Side-chain substitutions in a minibinder against a PIN family toxin

The site on this target, the PIN family toxin component of a toxin-antitoxin system from a Chloroflexota bacterium, posed a problem of mixed chemistry. Its helices presented aromatic and aliphatic side chains close to several carboxylates, so a binder had to cover a nonpolar surface while accommodating the charges around it. Every structure and every effect described here was computed, not measured.

The target sequence was: MQIVLDTNVLISFLLSHGETISRILDAWAQDRFTLCLSPQILSEIRRVLEYPHLKSRIKPEEAQALLDNLSSDALLIEGTVTATGTTADPKDDIFIACALEAKADIIVSGDPHLVKIEHYGAVRIVTPAQFVEILRESQN

The 79-residue starting binder was: RRHRRGLRRFLFRVLIRRLLELDGQDDDDDDEFDEKIERIVDYLMDKLEAGAGAEDFVVPPLSPKSMAALEEQVERMKQ

Modelled complex:
């Protein structure tokens, strides 16, 4: 199972360490899914981590460790597919583009505008809570 | 298995920092606190790779709630 994580899901782990996001990252560490990543998503993560209101709340060492683990352990695609204009927010087009190029099964996002799409072709778009439920069901 | 070791270490580090902060063991300066975290994480990773269970770990005194959280994380990482 191949998935794309919205930037905000990853950032929220650094901010809150919530149980839902922690279960998703634990499942990734257990090889229960492949995390797909693109250069455009990495660039977005780097930009967001530089925002002043996040820099004051996130330990720099943990932000760098997140980036290092993404770069070493995610499936990094070339980032040659574009999906301009597919969503109401152009920043969300990068997740659709990555999912199409990687042939990912699922996009996990907390953004209601992205989740409201529900499906883009063969790609499902779900909340973190819905994805945790999918993971629980796959254990049976 | 040794794949995902860096990711497992990262998740452990974030948890240990949080548990120490919740239990009031972050009184040190930032550099000393970071070194304390690194030593605990290195110890835990070495024990996990040797096949030890959470009951065999010697860690700083943690509250019962924090110890339960550590035990849960250790159990998930053994899978």
């Amino acid at each position: 199972m191949q998935i794309v994580l919205d930037t905000n899901v990853l950032i929220s782990f650094l901010l809150s360490h919530g149980e839902t996001i922690s279960r998703i990252l634990d499942a990734w560490a257990q090889d229960r899914f492949t995390l797909c990543l693109s250069p455009q998503i990495l660039s977005e993560i780097r930009r967001v981590l530089e925002y002043p209101h996040l820099k004051s709340r996130i330990k720099p060492e943990e932000a760098q460790a997140l980036l290092d683990n993404l770069s070493s352990d995610a499936l990094l695609i070339e980032g040659t597919v574009t999906a301009t204009g597919t969503t109401a927010d152009p920043k969300d087009d990068i997740f659709i583009a990555c999912a199409l190029e990687a042939k990912a099964d699922i996009i996990v996002s907390g953004d209601p505008h992205l989740v409201k799409i529900e499906h883009y072709g063969a790609v499902r778009i779900v909340t973190p809570a819905q994805f945790v439920e999918i993971l629980r069901e796959s254990q049976n | 298995r040794r794949h995902r070791r860096g990711l497992r270490r990262f998740l452990f580090r974030v948890l240990i920092r949080r548990l120490l902060e919740l239990d009031g063991q972050d009184d040190d300066d930032d550099d000393e606190f970071d070194e304390k975290i690194e030593r605990i994480v290195d110890y835990l990773m070495d024990k996990l790779e040797a096949g030890a269970g959470a009951e065999d770990f010697v860690v700083p005194p943690l509250s019962p709630k924090s110890m339960a959280a550590l035990e849960e994380q250790v159990e998930r990482m053994k899978q």

The first round combined F10I, Q73L and R76K, and with these in place the target was predicted to be engaged far more weakly than by the starting design. Binder F10 had lain against target F13, L14, E62, A65 and L66, while binder Q73 and R76 had held target D26 by a hydrogen bond and a salt bridge. The variant had no reliable placement. A smaller side chain may have underfilled the nonpolar patch, but the three changes could not be separated.

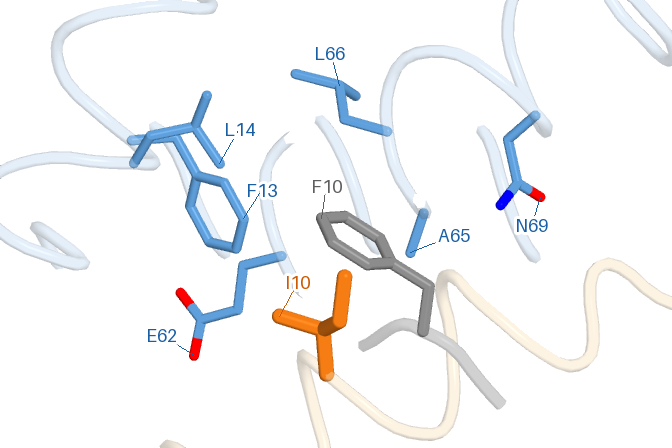
F10I is shown near target F13, L14 and L66, with the old side chain gray, the new one orange and target residues blue. Only one of the repeated predictions is pictured each time, with dashes for its possible hydrogen bonds; the text follows the consensus of the predictions, so the two can differ.

One would expect the next variant, M77L, to bind more tightly than the starting design, and it became the running best. Methionine, in the binder's third helix, had made no lasting contact, whereas leucine rested against target D26. The less flexible side chain plausibly settled more readily on that surface.

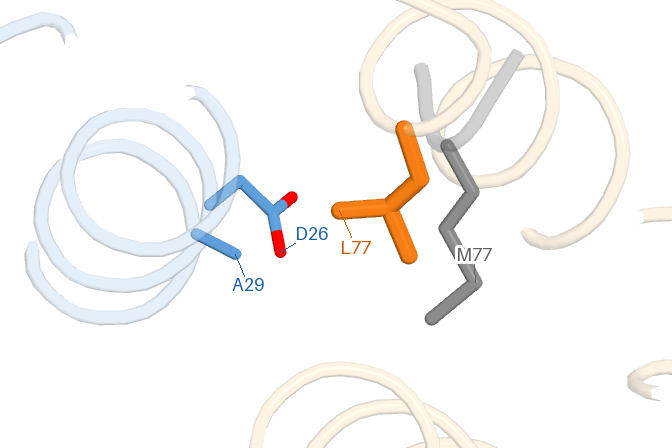
M77L is shown with target D26 and A29.

The third round assessed R17K with D34N, and predicted binding was weaker than that of the running best. In the binder's first helix, lysine kept the salt bridge to target E62 but lost arginine's packing against target K59. Asparagine, in the second helix, removed a charge close to target E61. That relief was apparently insufficient, perhaps because binder L11 also lost contact with target F13.

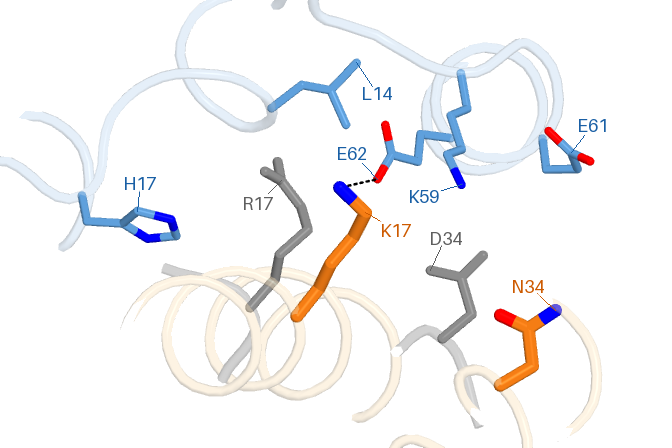
R17K and D34N are shown near target K59, E61 and E62.

Relative to the running best, L11E with L77M was predicted to bind far worse, and no dependable pose emerged. Since M77 merely restored the starting residue, suspicion fell on the glutamate. Binder L11 had covered target F13 and L25, where a carboxylate would give up water without finding a compensating charge.

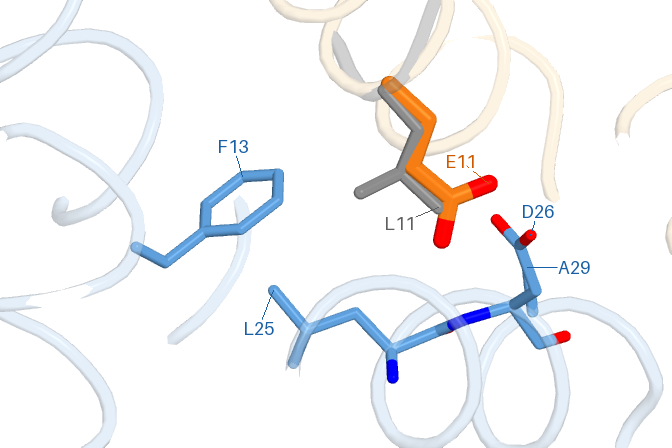
L11E, laid onto the earlier design's pose, is shown near target F13 and L25.

The fifth round concerned F10M, R13A and R17L, which together severely harmed predicted binding and left the binder's position uncertain. The aromatic ring was gone, as were the salt bridges from binder R13 to target E61 and E62 and from binder R17 to E62. Either kind of loss could have mattered.

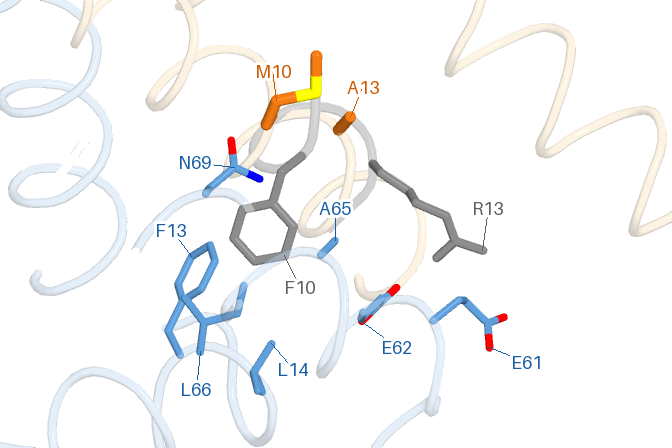
F10M and R13A, laid onto the earlier design's pose, are shown near target F13, E61 and E62.

The binder was next changed by R2H, with no net effect on computed binding, and the substitution was not kept. Neither residue in this terminal loop touched the target consistently, which fitted the indifference.

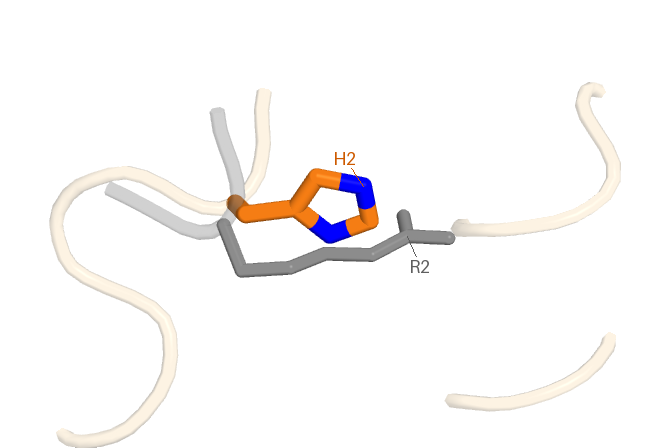
R2H is shown with no target residue close enough to be drawn.

With R4N and L77Q in place, the target was predicted to be engaged far less well than by the running best. Binder R4 had reached from the loop across target W28 and A29, donated hydrogen bonds to the backbone of target W28 and D73, and paired with the charges of target D31 and D73. Short, neutral asparagine could hardly do all this, although the leucine against target D26 was also lost. No convincing complex was obtained.

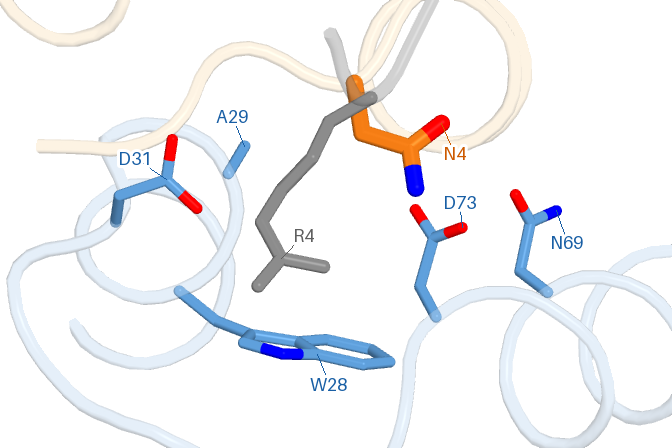
R4N, laid onto the earlier design's pose, is shown near target W28, D31 and D73.

One would expect the H3F and Q73R variant to bind more tightly than the running best, and both substitutions were carried forward. Binder R73 replaced a neutral hydrogen bond to target D26 with packing and a salt bridge, while binder E72 and R76 gained bridges to target R23 and E19, respectively. Histidine had only grazed target D31 and phenylalanine found no steady partner, so the arginine was the likelier contributor, though it was not tested alone.

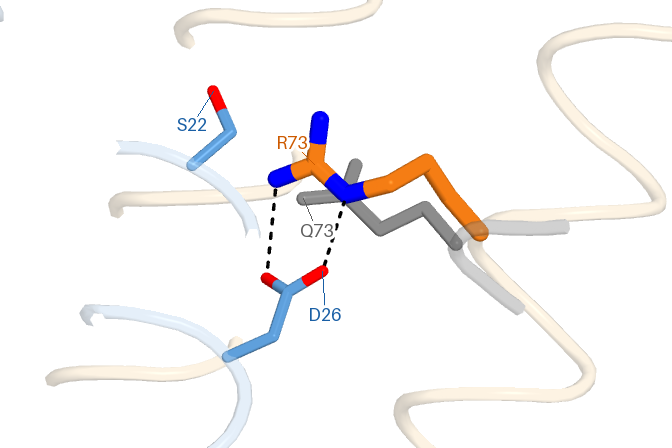
Q73R is shown with target S22 and D26.

For R2A, R8K and R73E, assessed in the ninth round, predicted binding was weaker than that of the running best. Binder E73 set a negative charge beside target D26, and the two neighboring bridges just gained disappeared. Repulsion was a reasonable explanation, but binder positions 2 and 8 also lost hydrogen bonds, to target D31 and the backbone of target A29, respectively.

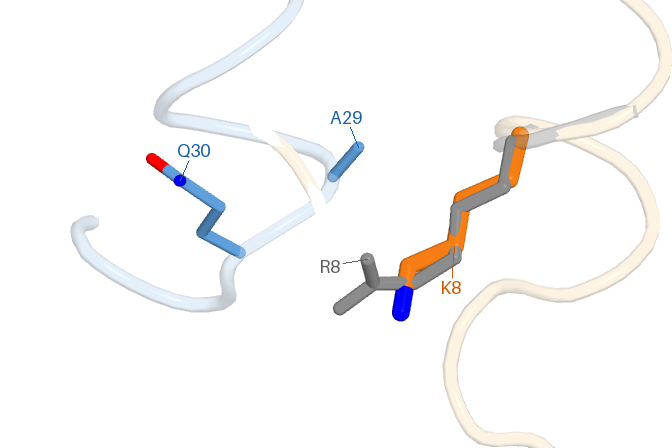
R8K is shown with target A29 and Q30.

Relative to the running best, the combination of F10E, L11D and Q79S was expected to bind far worse, and it could not be placed with confidence. Binder Q79 had only brushed target Q30 and Q139. The other substitutions put carboxylates where the binder had covered target F13, L25 and L66, suggesting again that this patch resisted buried charge.

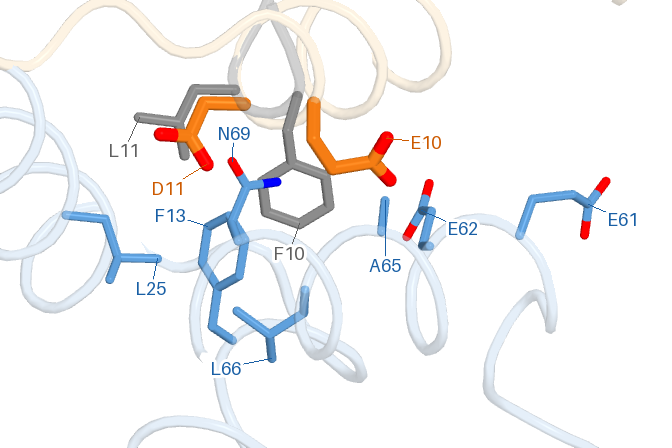
F10E and L11D, laid onto the earlier design's pose, are shown near target F13, L25 and L66.

The eleventh round brought R4A, V14R and R76W, which greatly reduced predicted binding and yielded no trustworthy pose. The binder gave up the arginines that had paired with target D31 and D73 and with target E19 and D26. It also acquired a long, charged side chain where valine had fitted against target F13, H17 and E62. No single cause could be assigned.

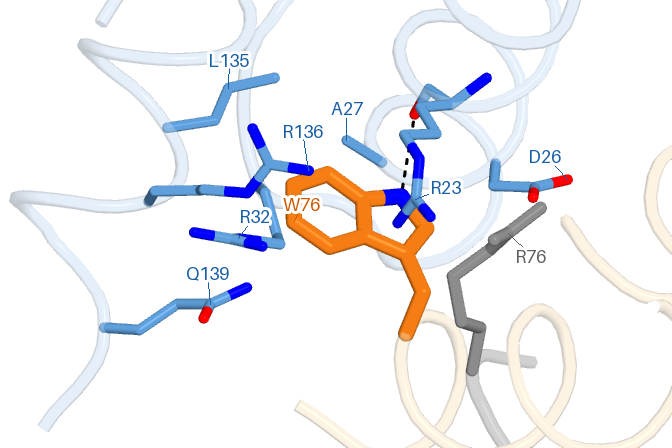
R76W is shown near target R23, D26 and Q139.

The binder was then changed by R17F, D34E and E72V, and a large impairment of computed binding followed. Binder F17 still lay against target K59 but offered no charge to the nearby acids, binder E34 approached the like charge of target E61, and binder V72 could not keep the bridge to target R23. Poorer charge matching may therefore have been responsible.

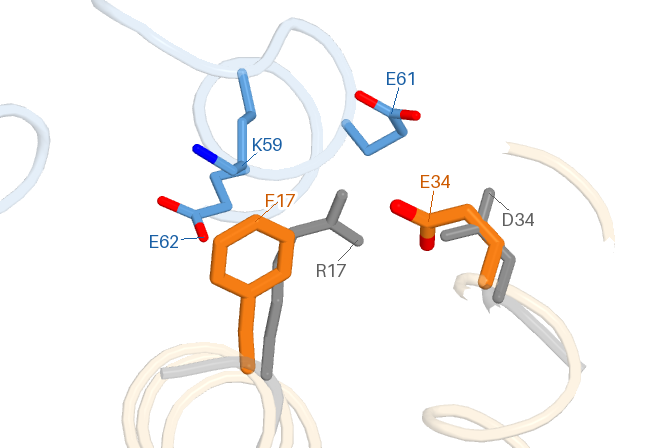
R17F and D34E are shown with target K59, E61 and E62.

With L77G alone in place, the target was predicted to be engaged less well than by the running best. Packing against target D26 gave way to a glancing contact with target Q30, and binder R8 left target A29. Glycine offers no side chain and tends to loosen helices, and either property could explain the decline.

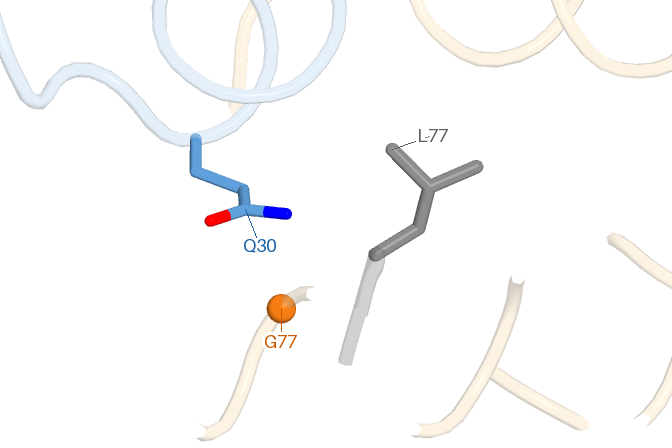
L77G is shown near target Q30, with the old binder laid onto the new pose.

One would expect the L11I variant to bind more tightly than the running best, which it replaced. Isoleucine kept the contact with target L25 but gave up target F13. Meanwhile, binder F10 reached target L14, and binder R17 and D30 formed salt bridges with target E62 and K59, respectively. The branched isomer may have reseated the helix while keeping it nonpolar, although other contacts were lost and the balance was not obvious.

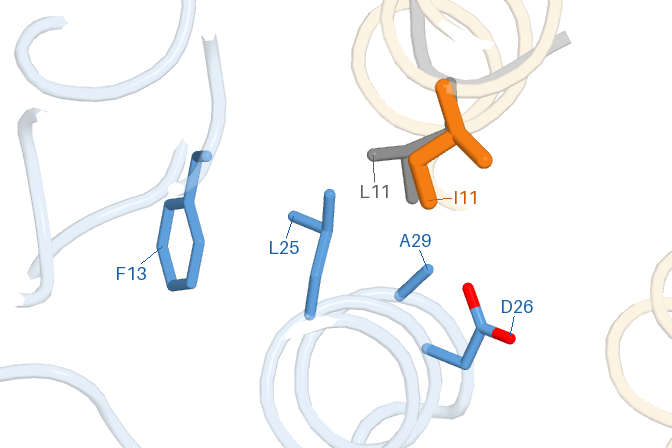
L11I is shown near target F13 and L25.

The fifteenth round assessed L7V, D34N and E71Q, whose predicted binding was stronger than that of the running best, and all were retained. Like leucine, binder V7 lay on target W28 and A29, but its packing shifted from target N69 to D73. Binder N34 now touched target E61, while position 71 remained out of contact. Removing two acids may have suited this acidic site, but D34N had also appeared in the third-round variant, with its weaker predicted binding, and could not be credited alone.

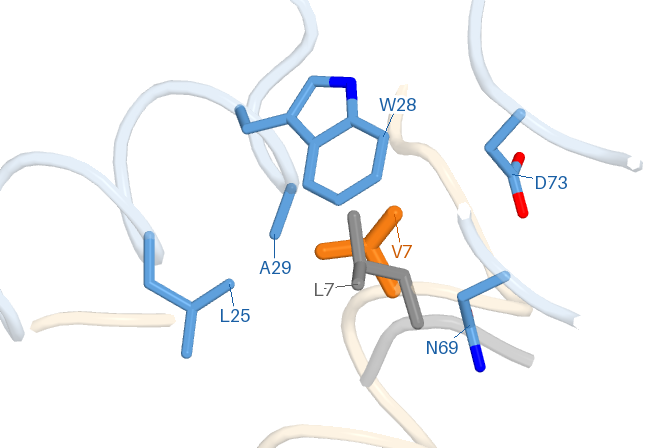
L7V is shown near target W28, A29, N69 and D73.

Relative to the running best, R2H with R8V and M67Q was predicted to bind better, and this variant was adopted. Binder H2 exchanged arginine's salt bridge to target D31 for a hydrogen bond and packing. Position 8 still only skimmed target A29, and position 67 had no partner. Because R2H had been neutral in an earlier background, the contacts did not establish the source of the gain.

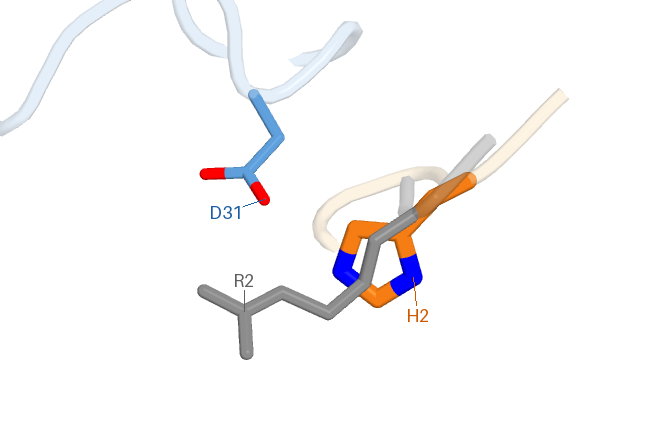
R2H is shown with target D31.

That variant was the best overall, with a confidently modelled interface and predicted binding far better than at the start. Its sequence was: RHFRRGVVRFIFRVLIRRLLELDGQDDDDDDEFNEKIERIVDYLMDKLEAGAGAEDFVVPPLSPKSQAALQERVERLKQ

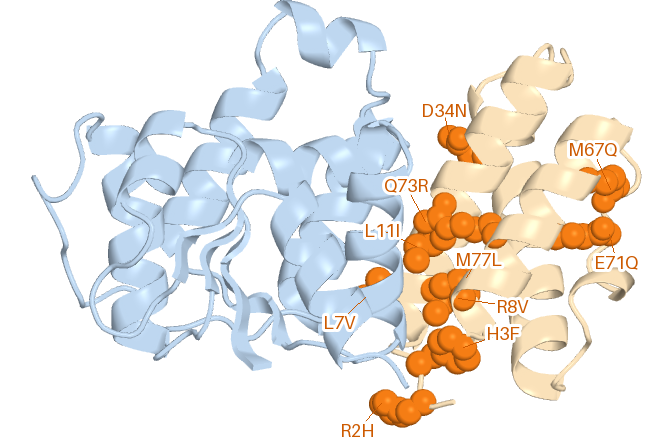
The final complex is shown with the target pale blue, the binder pale orange and side chains that differ from the start as orange spheres.

Taken together, the predictions favored a nonpolar face on the binder's first helix, with F10 over target F13, L14, L25 and L66, and branched aliphatic residues at positions 7, 11 and 14. Isoleucine was preferred to leucine at 11, and leucine to methionine or glycine at 77, beside target D26. Around this core they favored arginine at binder position 4 for target D31, at 17 for target E61 and E62, and at 73 and 76 for target D26, with neutral polar residues at binder positions 2 and 34. Most of these preferences rested on combined substitutions and remained inferences. The changes to avoid, on these predictions, were carboxylates on the nonpolar patch or facing target D26 and E61, and loss of the central aromatic ring or the flanking arginines.